The target is a nuclear transport factor 2 family protein from an unclassified Sphingomonas.

Target sequence: MRFTSATTVMLFLASSTAWAKPPSIEAQLIDREKQSWAAWQGQDVAFWKRHLSTDHVEIDGPNGPQDRDYVINGVANRKCSVASYNLGSFTFRQLGPDAGMLVYRATQEFACGDKHIPNSGWVTSLYQRRGGRWLNVLFEHLLIPPPKPAEPAKG

Starting binder sequence: MDRIERKFESIRKSLGPEAIREIKKFMYSLISEVEKSASSESSAEDRKSLEYLVEIIAALLRRRR

This is the structural model for those sequences.
């Protein structure tokens, strides 16, 4: 009589792998938005060219609506560094299988030589999947002017 | 500005009516939050930020000349 080693069959069940599911659209877009802020800080023009749709509109505070080229030129030609930024309070809205919208709070601090210029506000960021890729089609950062003491903090 | 308005129209058309309806629902949800914030003595800065957000989303939904 042979040992069937039926207990070895139990190892097949233990060896089944739990593959990670693809991230939700929400997680993908939040991650993409975070990457865009890193690319903004690092002046990564190539990222921005891939990130923005051809019909992208950006609402840049008091300057009103601007196009894709305005944004890319701003990334390329910014003179002040982005010393820090923080993103939080994300809300996501699915707009169909190929579109999603993020709303969140953003703060950032520019360093222009010795000057420290903080800002904060809400962001609306709209994505659409086109040709299998997520592109940013609308971005708005509604800035609240910095407090006056922050500008002349050092005499 | 006609150039920017054409881009807004392009975005609205590519999104389609289902996405536009969802954006409208979201806008009305934000309006409700602004109204609650006004009655709850929330910080004036947070309330003002929500009001600006509503204005921007409304501008996305409007056609302009």
């Amino acid at each position: 009589m042979r040992f069937t080693s039926a207990t070895t069959v139990m190892l097949f069940l233990a060896s089944s792998t739990a593959w990670a599911k693809p991230p939700s659209i929400e997680a993908q877009l939040i991650d993409r938005e975070k990457q865009s802020w890193a690319a903004w800080q690092g002046q990564d023009v190539a990222f921005w060219k891939r990130h923005l749709s051809t019909d992208h509109v950006e609402i840049d505070g008091p300057n009103g609506p601007q196009d894709r080229d305005y944004v890319i030129n701003g990334v390329a030609n910014r003179k002040c560094s982005v010393a820090s930024y923080n993103l939080g309070s994300f809300t996501f809205r699915q707009l169909g299988p190929d579109a999603g919208m993020l709303v969140y709070r953003a703060t950032q601090e520019f360093a222009c030589g010795d000057k420290h210029i903080p800002n904060s506000g809400w962001v609306t960021s709209l994505y659409q999947r086109r040709g299998g890729r997520w592109l940013n089609v609308l971005f708005e950062h509604l800035l609240i002017p910095p407090p006056k003491p922050a500008e002349p903090a050092k005499g | 500005m006609d150039r920017i308005e054409r881009k807004f129209e392009s975005i609205r058309k590519s999104l389609g009516p289902e996405a536009i309806r969802e954006i409208k629902k979201f806008m009305y949800s934000l309006i409700s939050e602004v109204e609650k914030s006004a009655s709850s003595e929330s910080s004036a800065e947070d309330r003002k930020s929500l009001e600006y957000l509503v204005e921007i989303i409304a501008a996305l939904l409007r056609r302009r000349r």

All structures and binding outcomes described here come from computation, and none has been measured.

The first variant makes the substitution S49T in helix 3 of the binder, where the serine rests against the target's W122. Computed binding goes up. The threonine keeps that contact and also reaches the target's L142, probably because its extra methyl group suits these nonpolar neighbours. S49T is carried forward.

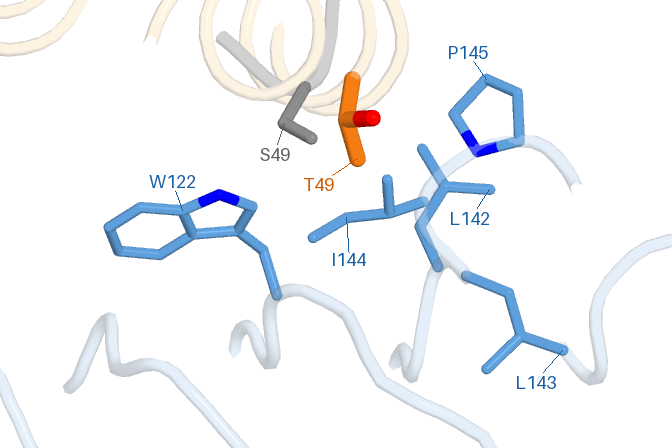
S49T beside target W122 and L142, with the old side chain in gray, the new one in orange and target residues in blue. Throughout, dashed lines are the polar contacts of just the one model drawn; the description keeps to bonds found in a majority of the models.

In helix 1, K7D replaces a lysine that hydrogen-bonds to the backbone of target T54 and lies against D55 and D67. The charge reversal is predicted to be tolerated, with no clear gain. The aspartate loses the hydrogen bond and touches target D55 and V57, while binder R3 packs against D67. The lysine seems dispensable, but the best design so far stays unchanged.

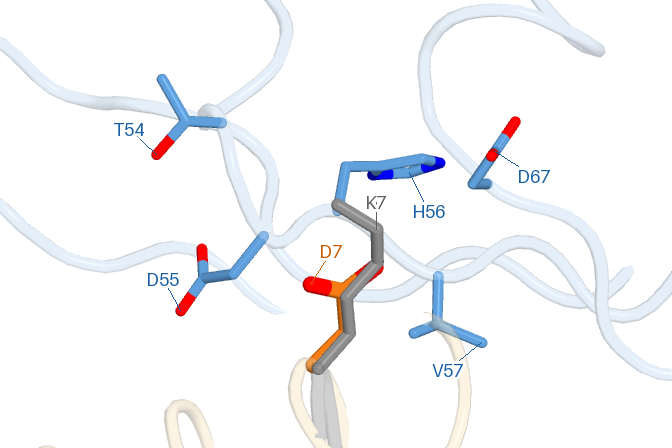
K7D with target T54, D55, V57 and D67.

The next variant combines E45Q and D46W in helix 3. E45 packs against target I144, and D46 forms a salt bridge with target R105. This pair is predicted to weaken binding and is dropped. Q45 adds a hydrogen bond to the backbone of target P145 and W46 lies against W122 and I144, but the salt bridge is gone. Binder L15, E22 and L30 also lose contacts. The missing charge pair may outweigh the added packing, although neither substitution is isolated here.

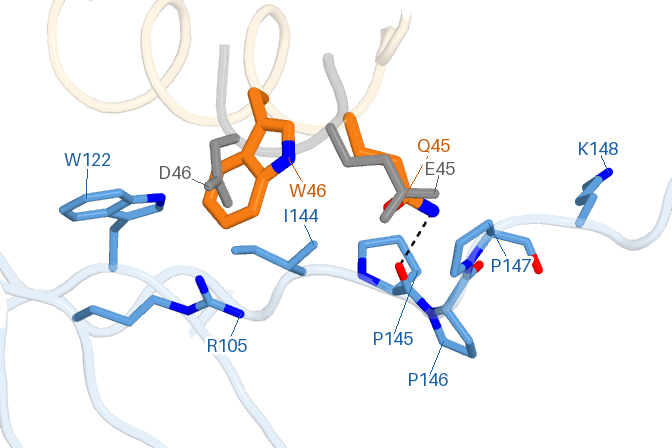
E45Q and D46W with target R105, W122, I144 and P145.

I4K puts a charged side chain in helix 1, where isoleucine packs against the target loop of P65, Q66 and D67. The variant is a far poorer predicted binder and is discarded. The complex can no longer be modelled with confidence, so the lysine's contacts are unknown. A flexible, charged residue may be unable to replace the isoleucine's nonpolar fit.

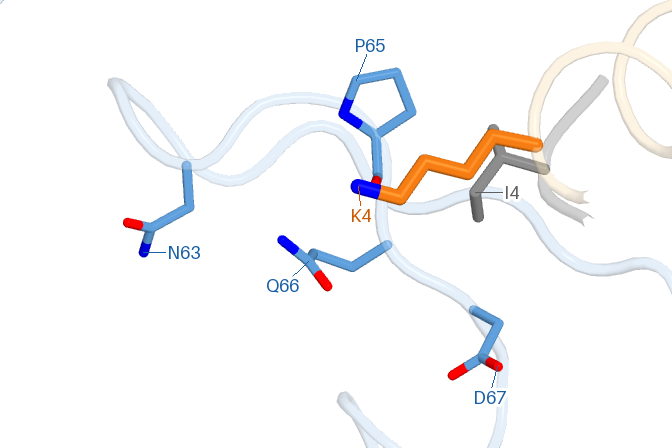
I4K with target P65, Q66 and D67.

I4V shortens the same isoleucine by one carbon, keeping a branched, nonpolar residue for that loop. Computed binding goes down sharply, again without a reliable placement of the binder, and I4 stays. Together with the lysine result, this suggests that the site depends on isoleucine's size and shape as well as its hydrophobicity.

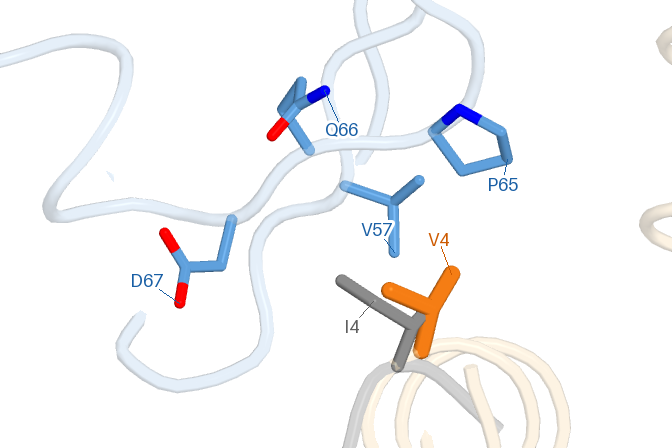
I4V with target V57, P65, Q66 and D67.

D46N swaps the aspartate paired with target R105 for a neutral residue of similar size. It is expected to reduce affinity and is not kept. The asparagine only grazes target R105 and W122. With shape nearly unchanged, the lost negative charge is the likely cause, which also fits the variant containing D46W.

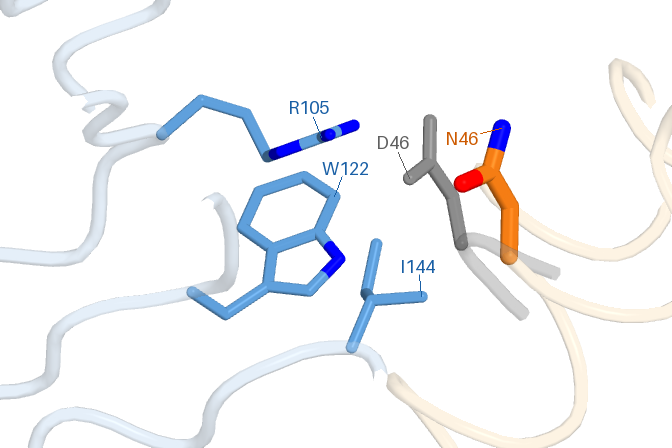
D46N with target R105, W122 and I144.

In helix 2, A19V enlarges an alanine that makes only slight contact with target L95. The substitution is predicted to be advantageous and joins the best design so far. Valine packs against L95, plausibly filling space that alanine leaves open. Elsewhere, binder L50 gains contact with target W122 and binder L60 loses contact with L138, so the effect may not be purely local.

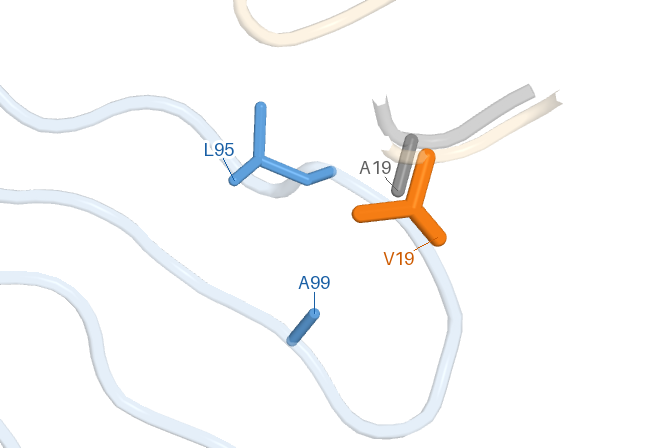
A19V with target L95 and A99.

D46E and Y52I come together in helix 3. D46 has its salt bridge to target R105 and a hydrogen bond to W122, while Y52 lies against target L142. The result is a better predicted binder, and both substitutions are carried forward. E46 keeps the salt bridge, makes a backbone hydrogen bond with W122, and packs against W122 and I144. I52 still touches L142. The longer acid may add packing without giving up charge, but its share cannot be separated from that of Y52I.

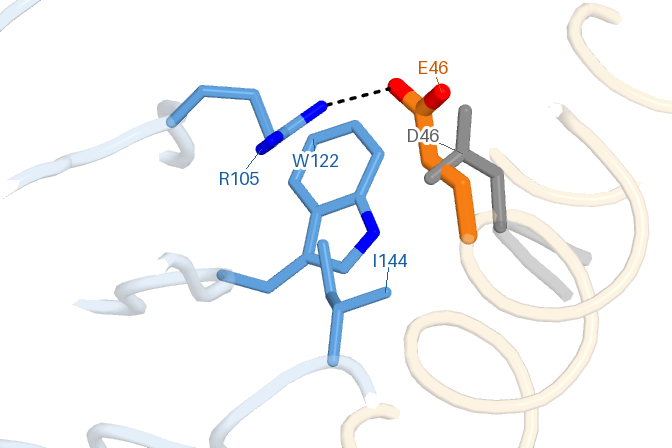
D46E with target R105, W122 and I144.

M27A and L53A trim two large nonpolar residues. M27, in helix 2, touches target M101 and T124, and L53, in helix 3, touches W122, V123, E140 and L142. Computed binding stays about level, and neither is adopted. A27 has no stable contact and A53 retains only L142. Binder I56 loses target E140, but binder V19, E22 and I57 gain contacts with A99, L95 and T124, respectively, which may offset the losses.

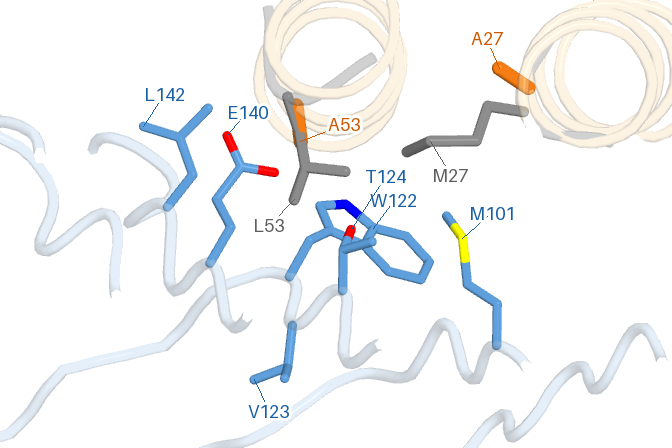
M27A and L53A with target M101, W122, T124, E140 and L142.

K36N alters a helix 2 lysine that has no lasting contact with the target. Predicted affinity is essentially unchanged, so K36 remains. The asparagine also stays clear of the target, which probably explains the result, although binder L53 loses its contact with target V123.

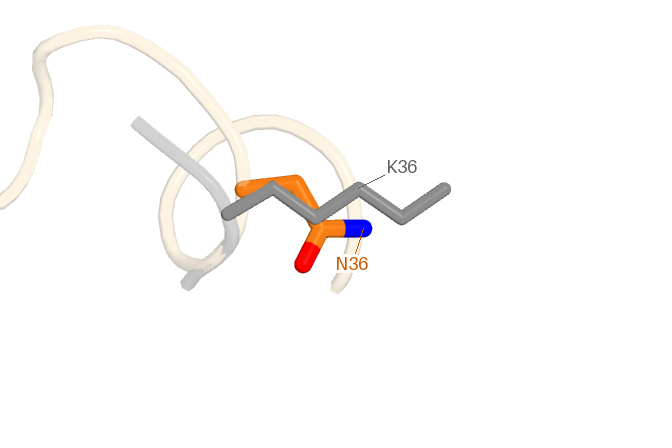
K36N, with no target residue close enough to be drawn.

Another variant pairs F8I with L53G. F8, in helix 1, packs against target V57 and P65, and L53 lies against W122, V123, E140 and L142. The combination is predicted to strengthen binding, and both enter the best design so far. I8 keeps only V57, and G53 scarcely reaches E140 and L142. Binder I57 gains target T124, while binder K7, I52 and I56 lose contacts. These mostly reduced contacts do not explain the gain. Smaller residues might let the helices settle differently, but neither substitution can be credited alone.

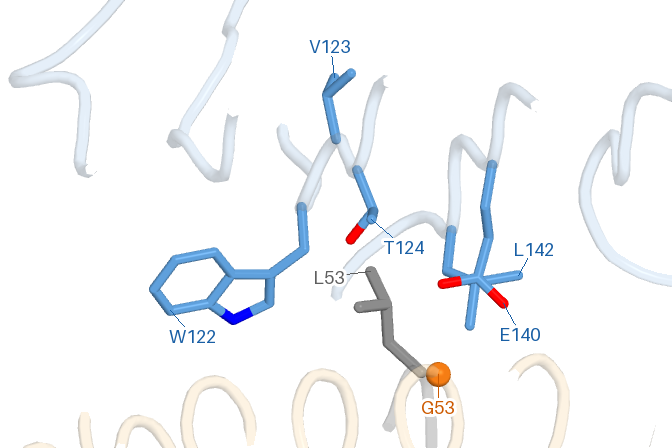
L53G with target W122, V123, T124, E140 and L142.

E45A and V54L both fall in helix 3. E45 now only brushes the target loop from I144 to P147, and V54 makes no consistent contact. They are predicted to be tolerated without benefit and are left out. A45 skims target I144 and P145, and L54 skims T124 and E140. Binder I11 gains target V137 as binder M27 loses M101. Both substituted positions appear too peripheral to matter much.

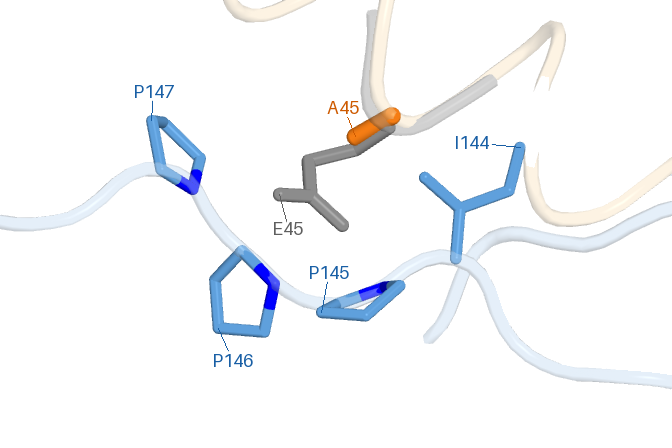
E45A with target I144, P145, P146 and P147.

R47K exchanges one positive residue for another at a helix 3 position with no persistent target contact. Computed binding hardly moves, and R47 is retained. The lysine does not engage the target either, so the interface presumably sees little difference.

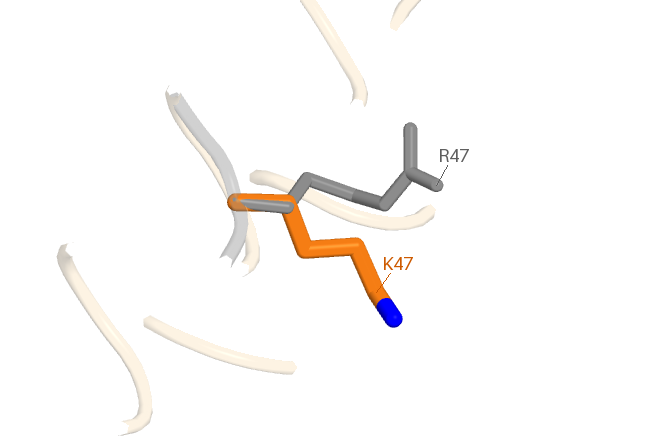
R47K, with no target residue close enough to be drawn.

In helix 1, R3K accompanies K7L. R3 lightly touches target D67, while K7 hydrogen-bonds to the backbone of T54 and packs against D55. The variant is a comparable predicted binder and is not taken forward. K3 forms a salt bridge with D67, and L7 trades the hydrogen bond for packing against D55, V57 and D67. The changes may balance, or position 7 may simply be permissive, as K7D suggests.

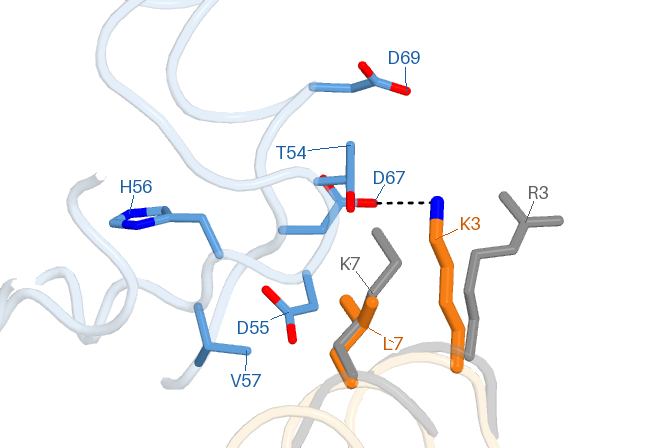
R3K and K7L with target T54, D55, V57 and D67.

E22A shortens a helix 2 glutamate that rests against target L95. It is expected to leave affinity much the same, and E22 stays. Alanine still touches L95, suggesting that the part of the side chain nearest the backbone is enough for this contact.

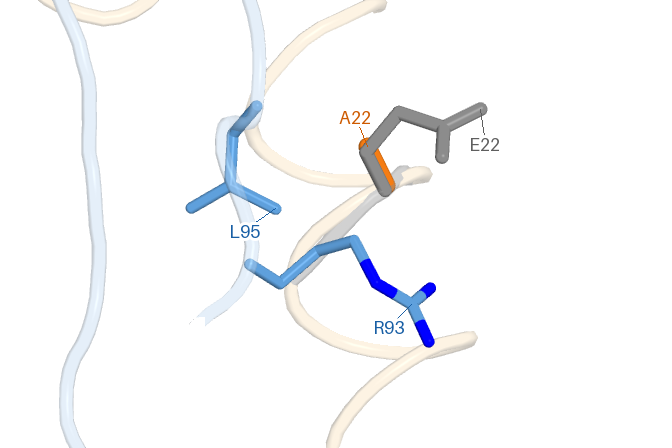
E22A with target R93 and L95.

S14H in helix 1 is combined with F26Y in helix 2. S14 hydrogen-bonds to target Q128, and F26 packs across T91, F92, R93, M101 and V103. Computed binding shows no clear change, so neither is kept. H14 retains the backbone hydrogen bond with Q128 and touches R130, but loses the serine's other bond to Q128. Y26 preserves the ring's packing and adds hydrogen bonds to T91 and the backbone of T91 and F92. Binder R3 and I11 also gain polar contacts with target D69 and D55. The new bonds may only repay the cost of stripping water from the polar groups.

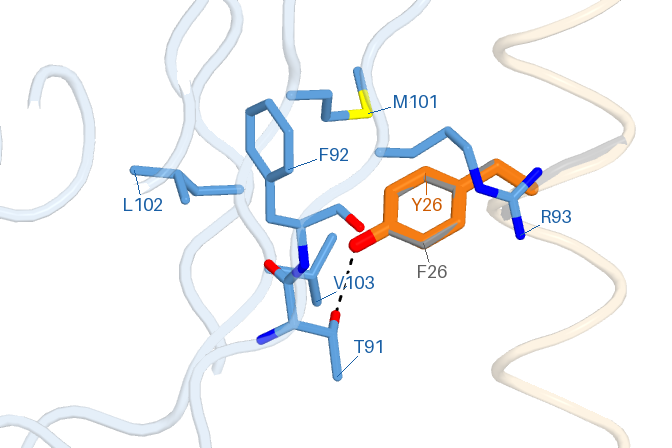
F26Y with target T91, F92, R93, M101 and V103.

E46I and L60W change two helix 3 residues. E46 pairs with target R105 and contacts W122 and I144, while L60 packs against I59, P65 and L138. The pair is predicted to be severely damaging and is discarded. No trustworthy arrangement of the complex emerges, so new contacts cannot be described. Losing the acid fits the other results at position 46, but the tryptophan could also crowd its site, and either or both may be responsible.

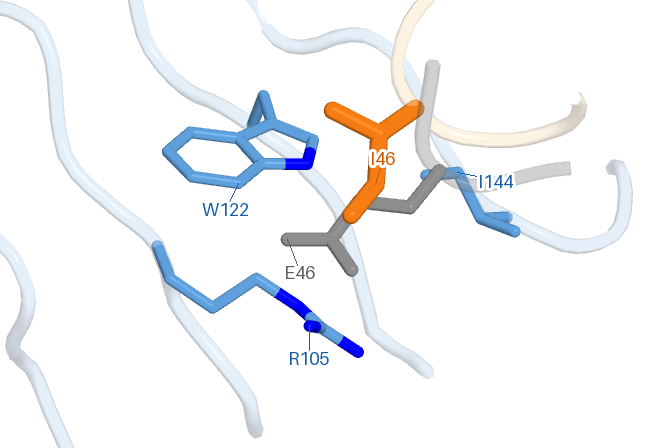
E46I with target R105, W122 and I144.

The best design overall carries F8I, A19V, D46E, S49T, Y52I and L53G. It is a far better predicted binder than the starting design, and its interface is modelled with confidence.

Final binder sequence: MDRIERKIESIRKSLGPEVIREIKKFMYSLISEVEKSASSESSAEERKTLEIGVEIIAALLRRRR

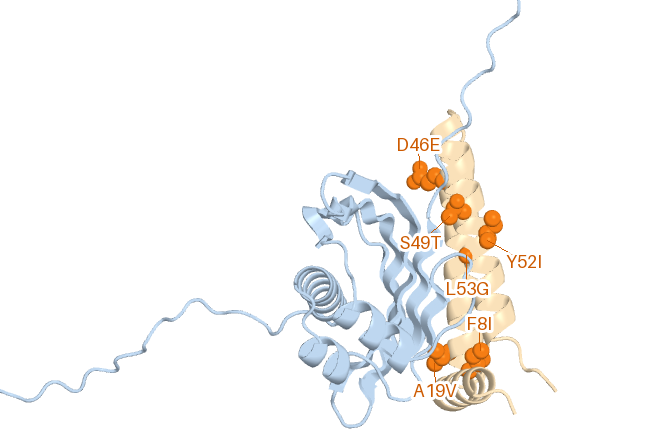
The final complex, with the target in pale blue, the binder in pale orange and side chains that differ from the start as orange spheres.

For this target, the predictions favor broad nonpolar packing along the strands, supported by a well-placed negative charge. Helix 1 does best with isoleucine at position 4 against the target's P65 to D67 loop. Binder I8, I11 and L15 cover target V57, D55 and L126, while S10 and S14 hydrogen-bond to D55 and Q128. Helix 2 benefits from valine at 19 against target L95, with I23 and an aromatic ring at 26 covering the surface around M101. Helix 3 is best served by an acid at 46 facing target R105 and threonine at 49 against W122 and L142, while I56, I57 and L60 pack near target I59, T124 and L138.

The predictions leave room for variation at binder positions 7, 22, 36 and 47, and do not call for a large side chain at 53. They argue against shortening or charging I4 and against removing the negative charge at 46. Tryptophan at 60 deserves caution, although it appears only alongside the loss of that charge.